Designing a nanobody against a Nocardia carrier domain

A binder at this site has to cover exposed leucine, isoleucine and alanine side chains on a helical surface, next to a loop rich in glycine and small polar residues. Hydrocarbon side chains offer no hydrogen bonds to guide a partner, so recognition depends heavily on shape, and any polar group buried along the way needs a replacement for the water it loses. The target was a carrier domain-containing protein from Nocardia, possibly just one domain of it.

Target sequence: MDENEVRDQVRELVGRHAPQPSAELAADDVLAEQLGYDSLALIELALGLQVRFGIDAGGDSGATNVVTVGDIEQMVCDALRAKQP

Starting nanobody: DVQLVESGGGLVQPGGSLRLSCAASGFTFSSYDMGWFRQAPGKEREFIGGISGSGGSTYYAVSVKGRFTISRDNSKNTLYLQMNSLRPEDTAVYYCAAYRWLGNNRLPFPEYWGQGTLVTVSS

In silico complex, binder last:
């Protein structure tokens, strides 16, 4: 899957699960302060990412520090690259 | 080996109640937050609520808040879901899952999943 497609799909999921929806998302948008993410929303996002992309917490992808929309996108891209033989 | 085994599912009429259990083994139960998830036919799996490792904090999705209660008994390695005022829309396979917060600003991906127990709400 193309990384641009991955980033687009991740951004769609981040927007869908955001407690404070935004019509336009930018990579530097802060999940908690600008999109209203709390513990419940983060759990729902993590499940959505796991279902969509096959990411699990048993791998090193769970160690990524995520604050912004772009951090989530990078984490998913990195996790998918690590799964490739 | 880690196991999570759900039980207590069944057929119930609208307005009824059920209590689900999730028996855990193979890991330090009290070190993990626990969650209940459900998947209705043809739909994606959704998070319905969770409880902290100590049992001191609970969280619920809006769709179940006030009707469902999550509890745990760390001495028995068991997670519970009390479901009241059940509706046909609650029909789903119910799963328990274990997850840890691995640090600030990290996503809490579920580490372990149960096999699920079916709840059917129908007259």
């Amino acid at each position: 899957m193309d990384e641009n497609e991955v980033r687009d799909q991740v951004r769609e999921l981040v927007g869908r699960h955001a407690p404070q929806p935004s019509a336009e998302l930018a990579a530097d948008d802060v999940l908690a302060e600008q999109l209203g993410y709390d513990s419940l929303a983060l759990i729902e996002l993590a499940l959505g990412l796991q279902v969509r992309f096959g990411i699990d917490a048993g791998g090193d992808s769970g160690a990524t520090n995520v604050v912004t929309v772009g951090d989530i996108e990078q984490m998913v891209c990195d996790a998918l690259r690590a799964k490739q033989p | 080996d880690v196991q999570l085994v759900e039980s207590g599912g069944g057929l119930v009429q609208p307005g009824g109640s059920l209590r689900l259990s999730c028996a855990a083994s193979g890991f330090t139960f009290s070190s993990y937050d626990m969650g209940w998830f459900r998947q209705a036919p043809g739909k994606e799996r959704e998070f319905i609520g969770g409880i902290s490792g100590s049992g001191g904090s609970t969280y619920y999705a809006v769709s179940v808040k006030g009707r469902f209660t999550i509890s745990r008994d760390n001495s028995k390695n068991t997670l519970y879901l009390q479901m009241n005022s059940l509706r046909p829309e609650d029909t789903a396979v119910y799963y328990c899952a274990a997850y840890r917060w691995l640090g600030n600003n990290r996503l809490p991906f579920p580490e372990y999943w149960g096999q699920g127990t079916l709840v059917t709400v129908s007259s």

Every structure here, and every gain, loss or tie, was computed rather than measured. Numbering runs sequentially along each chain and follows no antibody scheme.

In the starting model, the binder's CDR3 loop laid Tyr99, Trp101, Leu107, Pro108 and Phe109 across the target's helical surface. The binder's framework also took part, with Phe37 and Trp113 against target Leu47, and Phe47 against target Leu40, Ile43 and Glu44. A script chose the changes, applying each pair to the best design so far.

Step 1 made Y99N and L107I, which were predicted to leave the nanobody a poorer binder. Binder Tyr99 had rested on target Ile43, while binder Leu107 sat among target Leu42, Val66, Ile72 and Met75. The variant could not be placed reliably, so its contacts were unknown. Losing an aromatic ring may have hurt, as may isoleucine's branching closer to the backbone. Neither change was kept.

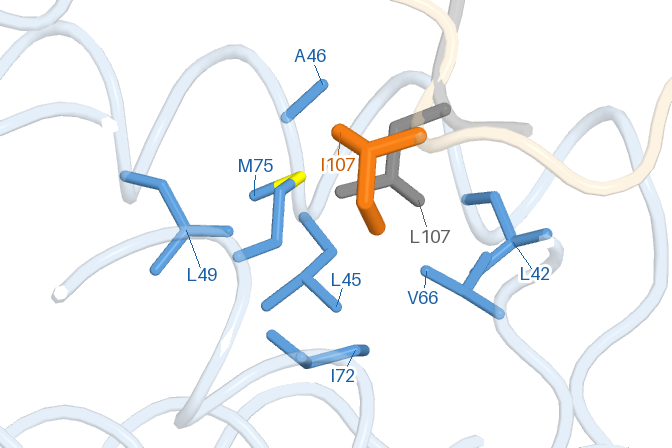
L107I is shown near target Leu42, Val66, Ile72 and Met75, with the old side chain gray, the new one orange and target residues blue. These views use one predicted model apiece and draw its polar contacts as dashes; the discussion ignores those that don't recur across predictions.

With N105F and R106I in step 2, affinity was expected to decrease. Binder Asn105 had made a backbone hydrogen bond with target Val66 and touched Val67, and binder Arg106 had leaned on target Ala63. No dependable arrangement emerged. Phenylalanine can make the same backbone bond in principle, so one guess is that the two hydrophobic replacements altered the loop's shape. The starting design stayed.

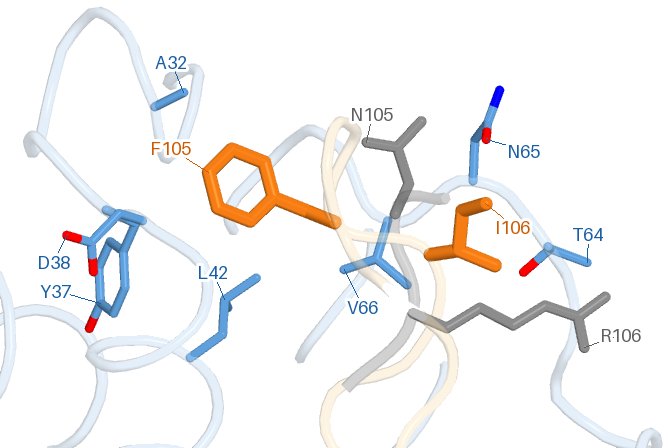
N105F and R106I appear with target Leu42, Thr64, Asn65 and Val66.

In step 3, Y99F and L107F appeared neutral for predicted binding. Binder Phe99 met target Ile43 just as tyrosine had, suggesting that the hydroxyl mattered little. Binder Phe107 gave up target Leu42, kept Val66, Ile72 and Met75, reached Leu45, Ala46 and Leu49, and formed a backbone hydrogen bond with Ala63. Binder Asn105 gained a backbone bond with target Asn65 but lost Val67. The broader contact brought no clear advantage, and the pair was not carried forward.

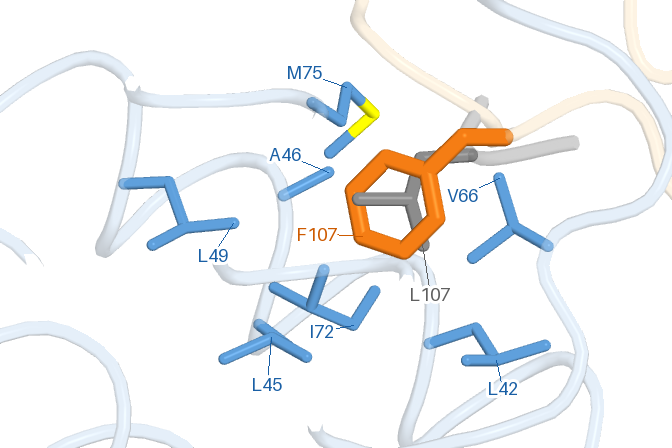
L107F is drawn among target Leu42, Leu45, Ala46, Leu49, Val66, Ile72 and Met75.

Step 4, N105S with F109W, was predicted to give a weaker binder. Binder Phe109 had been surrounded by target Ala46, Leu49, Gln50, Ile55, Ala57 and Met75. The larger indole may not have fitted there, though shortening binder Asn105 beside target Val67 could also have contributed. The new complex was too uncertain to tell, and both changes were dropped.

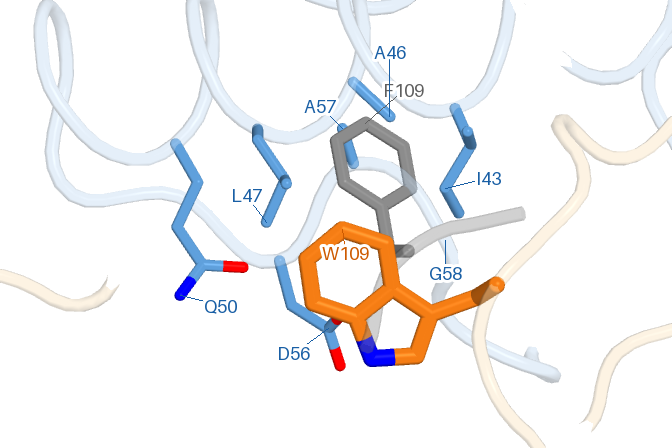
F109W is shown with target Ala46, Gln50, Asp56 and Ala57.

After L102I and F109Y in step 5, expected affinity fell. Binder Leu102 had only grazed target Gly62, whereas tyrosine added a hydroxyl to the largely nonpolar surroundings of binder position 109. Burying that group without a partner could be costly, but there was no trustworthy model in which to check. The starting design remained the best design so far.

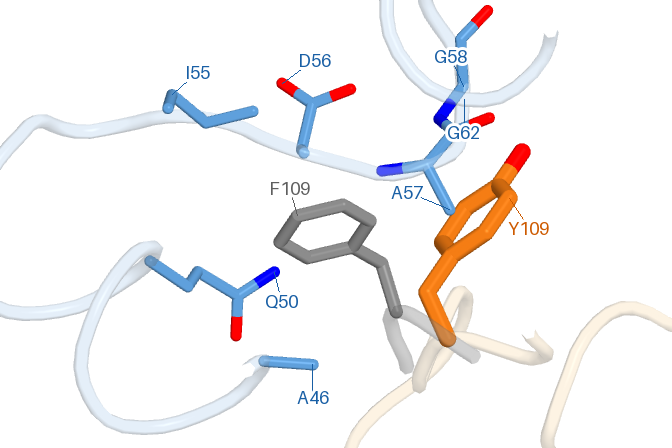
F109Y is laid onto the earlier design's pose near target Ala46, Gln50, Ile55 and Ala57.

Step 6 brought N104G and P110L, which appeared to boost computed binding greatly. Binder Pro110 had scarcely reached target Gln50 and Ala57, but Leu110 lay against Ala46 and Leu47 on the target's helix. Leucine plausibly covered hydrophobic surface that proline could not, while also freeing the backbone. Binder Asn104 had only brushed target Asn65, and Gly104 held no steady contact, so any benefit from glycine probably came through loop shape. The two contributions could not be separated.

The surrounding interface shifted too. Binder Glu44 gained a salt bridge with target Arg16, binder Phe37 reached target Ile43, and binder Pro108 reached target Ala46. Binder Leu107 lost target Val66, while binder Phe109 left target Ala46 and Ile55 and now lay along Asp56, Gly58 and Gly59. Both changes were carried forward.

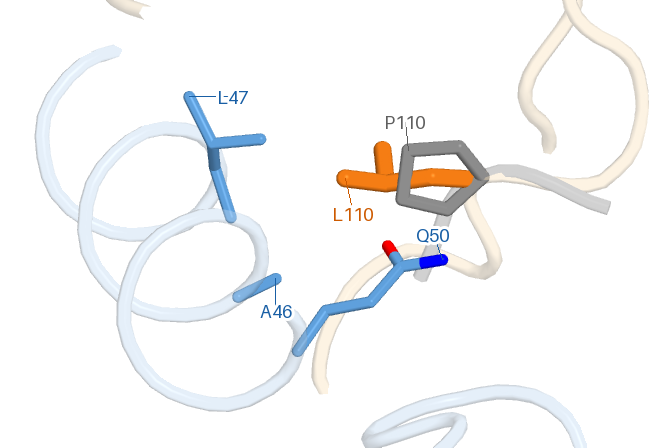
P110L appears beside target Ala46, Leu47 and Gln50.

Against this new design, W101I and F109L in step 7 were predicted to make a poorer binder. Binder Trp101 had covered target Ser39, Leu42 and Ile43, whereas Ile101 made no lasting contact. Binder Leu109 retained only target Gly58. The smaller side chains apparently lacked the reach of the rings, and added contacts from binder Arg106 and Leu107 to the target's loop did not compensate. The pair was discarded.

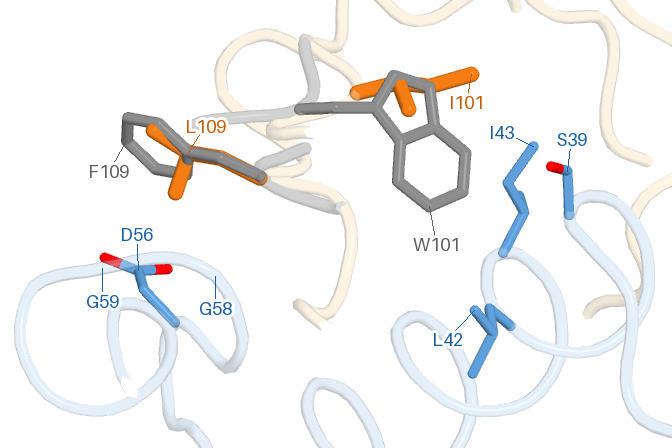
W101I and F109L are drawn with target Ser39, Leu42, Ile43, Asp56, Gly58 and Gly59.

With R106V and L107P in step 8, affinity was expected to increase. Binder Arg106 had skimmed the target's loop from Asp60 to Thr64, while Val106 settled against target Ser61 and Met75. Binder Pro107 kept leucine's contacts with target Leu42 and Ile72, exchanged Ala57 and Met75 for Leu45 and Ala46, and made a backbone hydrogen bond with Gly58. Binder Asn105 gained a hydrogen bond to the backbone of target Asn65, although binder Phe109 lost target Gly58 and Gly59.

Valine probably suited the methionine better than a long, charged arginine did, and consecutive prolines at binder positions 107 and 108 may have stiffened the loop in a useful shape. With both changes, this became the best design so far.

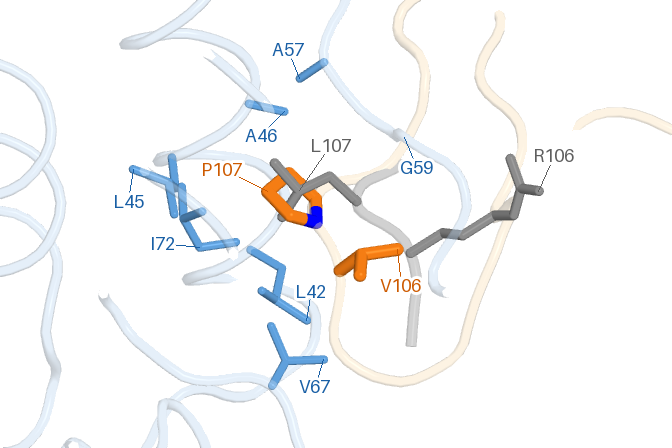
R106V and L107P are shown near target Leu42, Leu45, Ala46, Ala57 and Ile72.

In step 9, V106R and L110P appeared to compromise predicted binding severely. Both restored starting residues. They removed the valine that touched target Ser61 and Met75, and the leucine that covered target Ala46 and Leu47 and by now had a backbone hydrogen bond to Gln50. No convincing placement was found. The loss of nonpolar cover in two places was a likely cause, and the step 8 design stood.

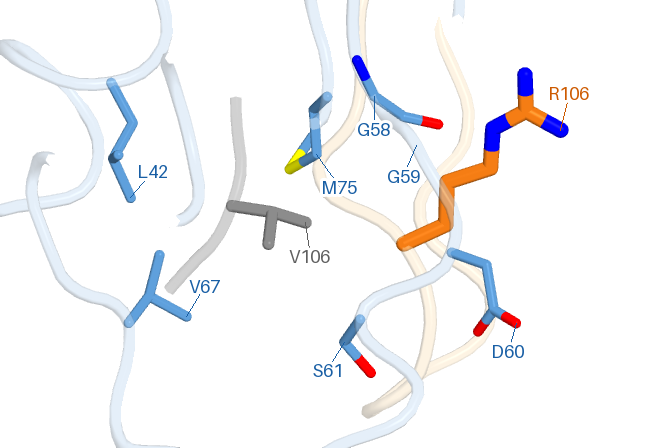
V106R is overlaid on the earlier design's pose beside target Asp60, Ser61 and Met75.

Step 10 paired W101Q with N105W and was predicted to leave a far poorer binder. Glutamine put a smaller, polar group where the indole had covered target Leu42 and Ile43. Tryptophan put a bulky ring where binder Asn105 had met target Asn65 and Val67. Either could have been damaging, but the variant's position was unresolved. Neither was retained.

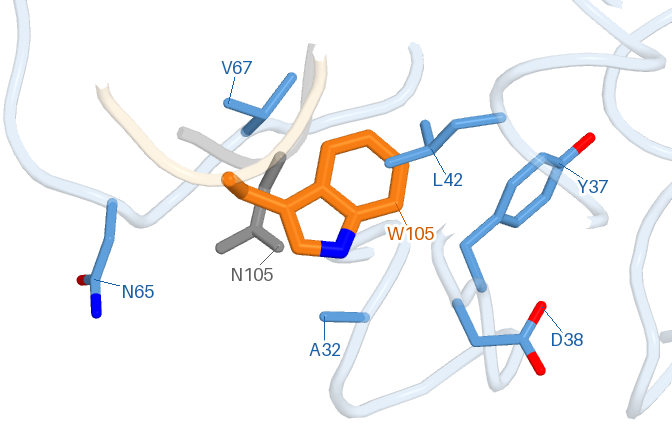
N105W is placed on the earlier design's pose near target Tyr37, Asn65 and Val67.

Following L102F and L110H in step 11, expected affinity dropped sharply. Binder Leu102 had made only glancing contact with target Gly58 and Gly59, so suspicion fell more on histidine, a polar substitute for the leucine against target Ala46 and Leu47. Without a reliable structure, crowding by the new phenylalanine could not be excluded. The pair was set aside.

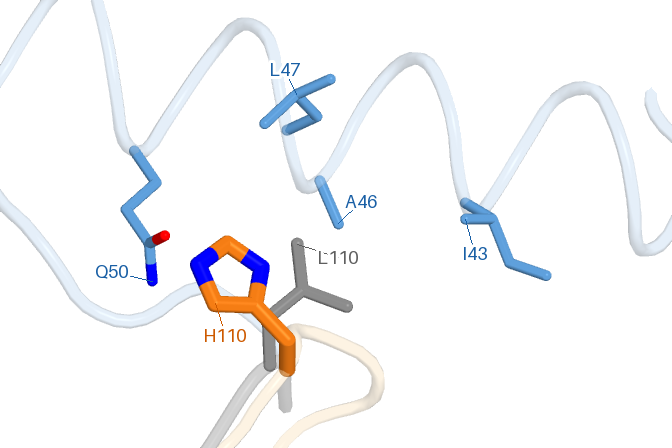
L110H is laid onto the earlier design's pose with target Ile43, Ala46, Leu47 and Gln50.

N105K and F109W, in step 12, appeared to weaken computed binding greatly. Lysine may have been too long to reproduce the bond from binder Asn105 to the backbone of target Asn65. Binder Phe109 had by then been resting only on target Asp56, so its contacts offered little explanation, and the variant gave no clear binding geometry. Tryptophan at 109 had fared badly in step 4 as well, but also alongside a change at 105. Nothing was kept.

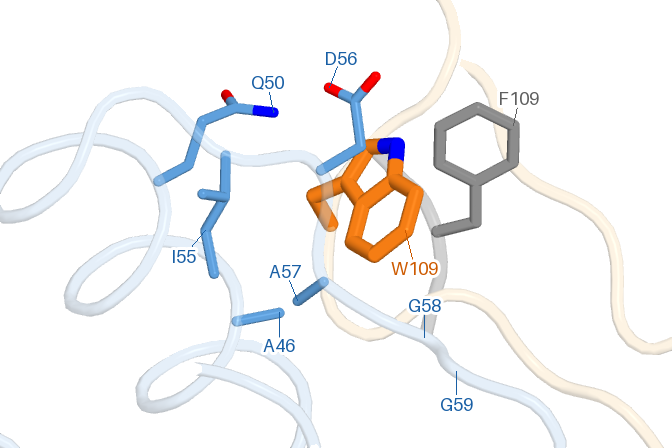
F109W is superimposed on the earlier design's pose near target Gln50, Asp56, Ala57 and Gly58.

Step 13, N105D with L110P, was predicted to produce a much weaker binder. Aspartate resembles asparagine in size but lacks the amide that can donate a hydrogen bond to a backbone carbonyl, such as that of target Asn65. Proline again removed the leucine facing target Ala46 and Leu47. Both explanations remained tentative because the complex could not be modelled with confidence, and the changes were rejected.

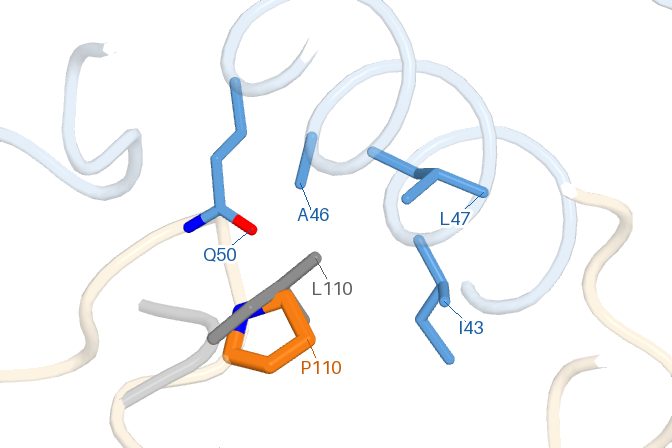
L110P is shown on the earlier design's pose beside target Ala46, Leu47 and Gln50.

With Y99F and P108L in step 14, affinity was expected to fall steeply. Binder Phe99 still touched target Ile43, but binder Leu108 held none of proline's contacts with target Leu42, Ile43 and Ala46. Binder Asn105 also lost target Asn65 and Val67, and binder Val106 traded target Met75 for Val66. Since Y99F had been part of a neutral pair in step 3, P108L was the likelier cause, perhaps by reshaping the loop. Neither went forward.

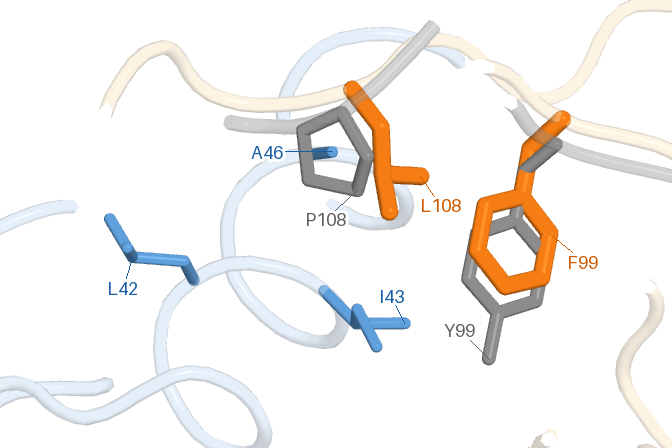
Y99F and P108L appear with target Leu42, Ile43 and Ala46.

In step 15, W101N and P107L appeared to impair modelled binding heavily. Binder Asn101 lost tryptophan's hold on target Ser39, Leu42 and Ile43. Binder Leu107 still found target Leu42, Leu45 and Ile72 and added Ala57 and Met75, but lacked proline's contact with Ala46 and backbone bond with Gly58. Binder Val106 lost target Met75, and binder Asn105 exchanged target Asn65 and Val67 for a backbone bond with Val66. The missing ring and the rearranged loop may both have contributed, and the pair was dropped.

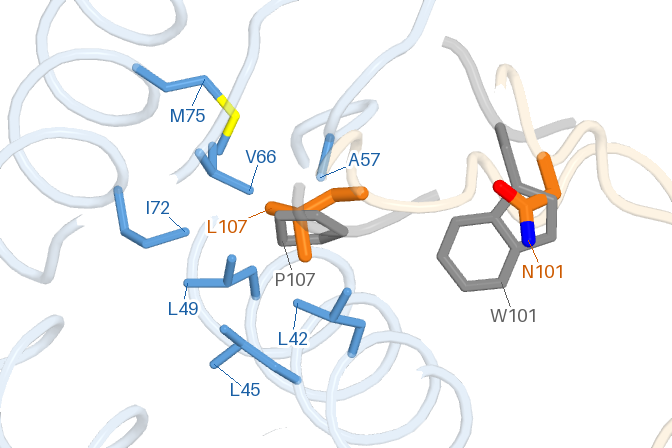
W101N and P107L are drawn with target Leu42, Leu45, Ala57, Ile72 and Met75.

Step 16 made P107E and L110V, predicted to leave the nanobody a far poorer binder. Glutamate brought a charge to a position enclosed by target Leu42, Leu45, Ala46 and Ile72, where shedding water would probably be expensive. Valine may also have been too short to cover target Ala46 and Leu47. No credible arrangement was available to test either idea, and neither change was adopted.

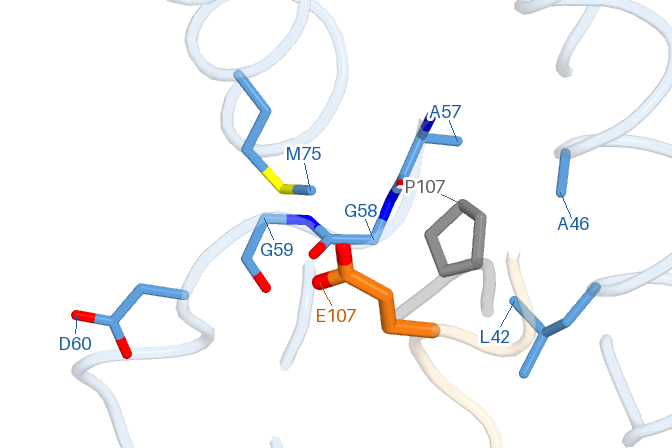
P107E is overlaid on the earlier design's pose near target Leu42, Ala46, Gly58 and Met75.

The best design overall came from step 8 and carried N104G, R106V, L107P and P110L. It was predicted to bind far better than the starting nanobody, with moderate confidence in the modelled interface.

Final sequence: DVQLVESGGGLVQPGGSLRLSCAASGFTFSSYDMGWFRQAPGKEREFIGGISGSGGSTYYAVSVKGRFTISRDNSKNTLYLQMNSLRPEDTAVYYCAAYRWLGGNVPPFLEYWGQGTLVTVSS

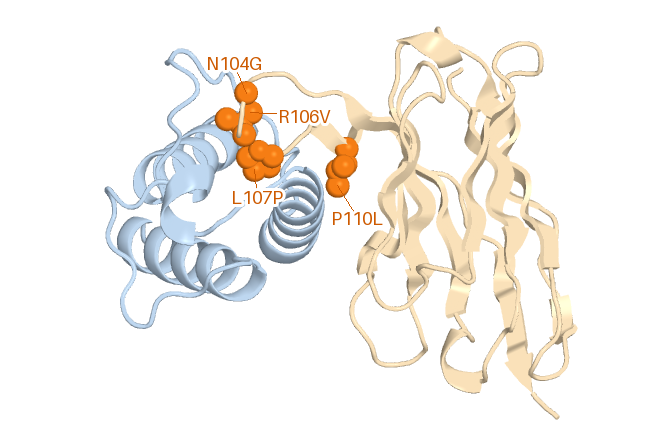
The whole final complex shows the target in pale blue and the binder in pale orange, with side chains that differ from the start as orange spheres.

The predictions favored a binder that covered the target's hydrophobic stretch from Leu40 to Leu47 with closely fitting nonpolar side chains. In CDR3, that meant an aromatic ring at 99, tryptophan at 101, prolines at 107 and 108, and leucine at 110, supported by framework Phe37, Phe47 and Trp113. Around this core they favored glycine at binder position 104, asparagine at 105 to bond with the target's backbone, a compact valine at 106 against target Met75, and phenylalanine at 109. Binder Glu44 supplied a salt bridge to target Arg16.

They disfavored smaller side chains at binder position 101, charge at 107, leucine at 108, a larger or more polar ring at 109, and proline, histidine or valine at 110. Because the changes always came in pairs, each of these preferences is an inference. Together they pointed to a well-shaped loop that keeps the target's hydrocarbon surface covered and places polar groups where they have partners.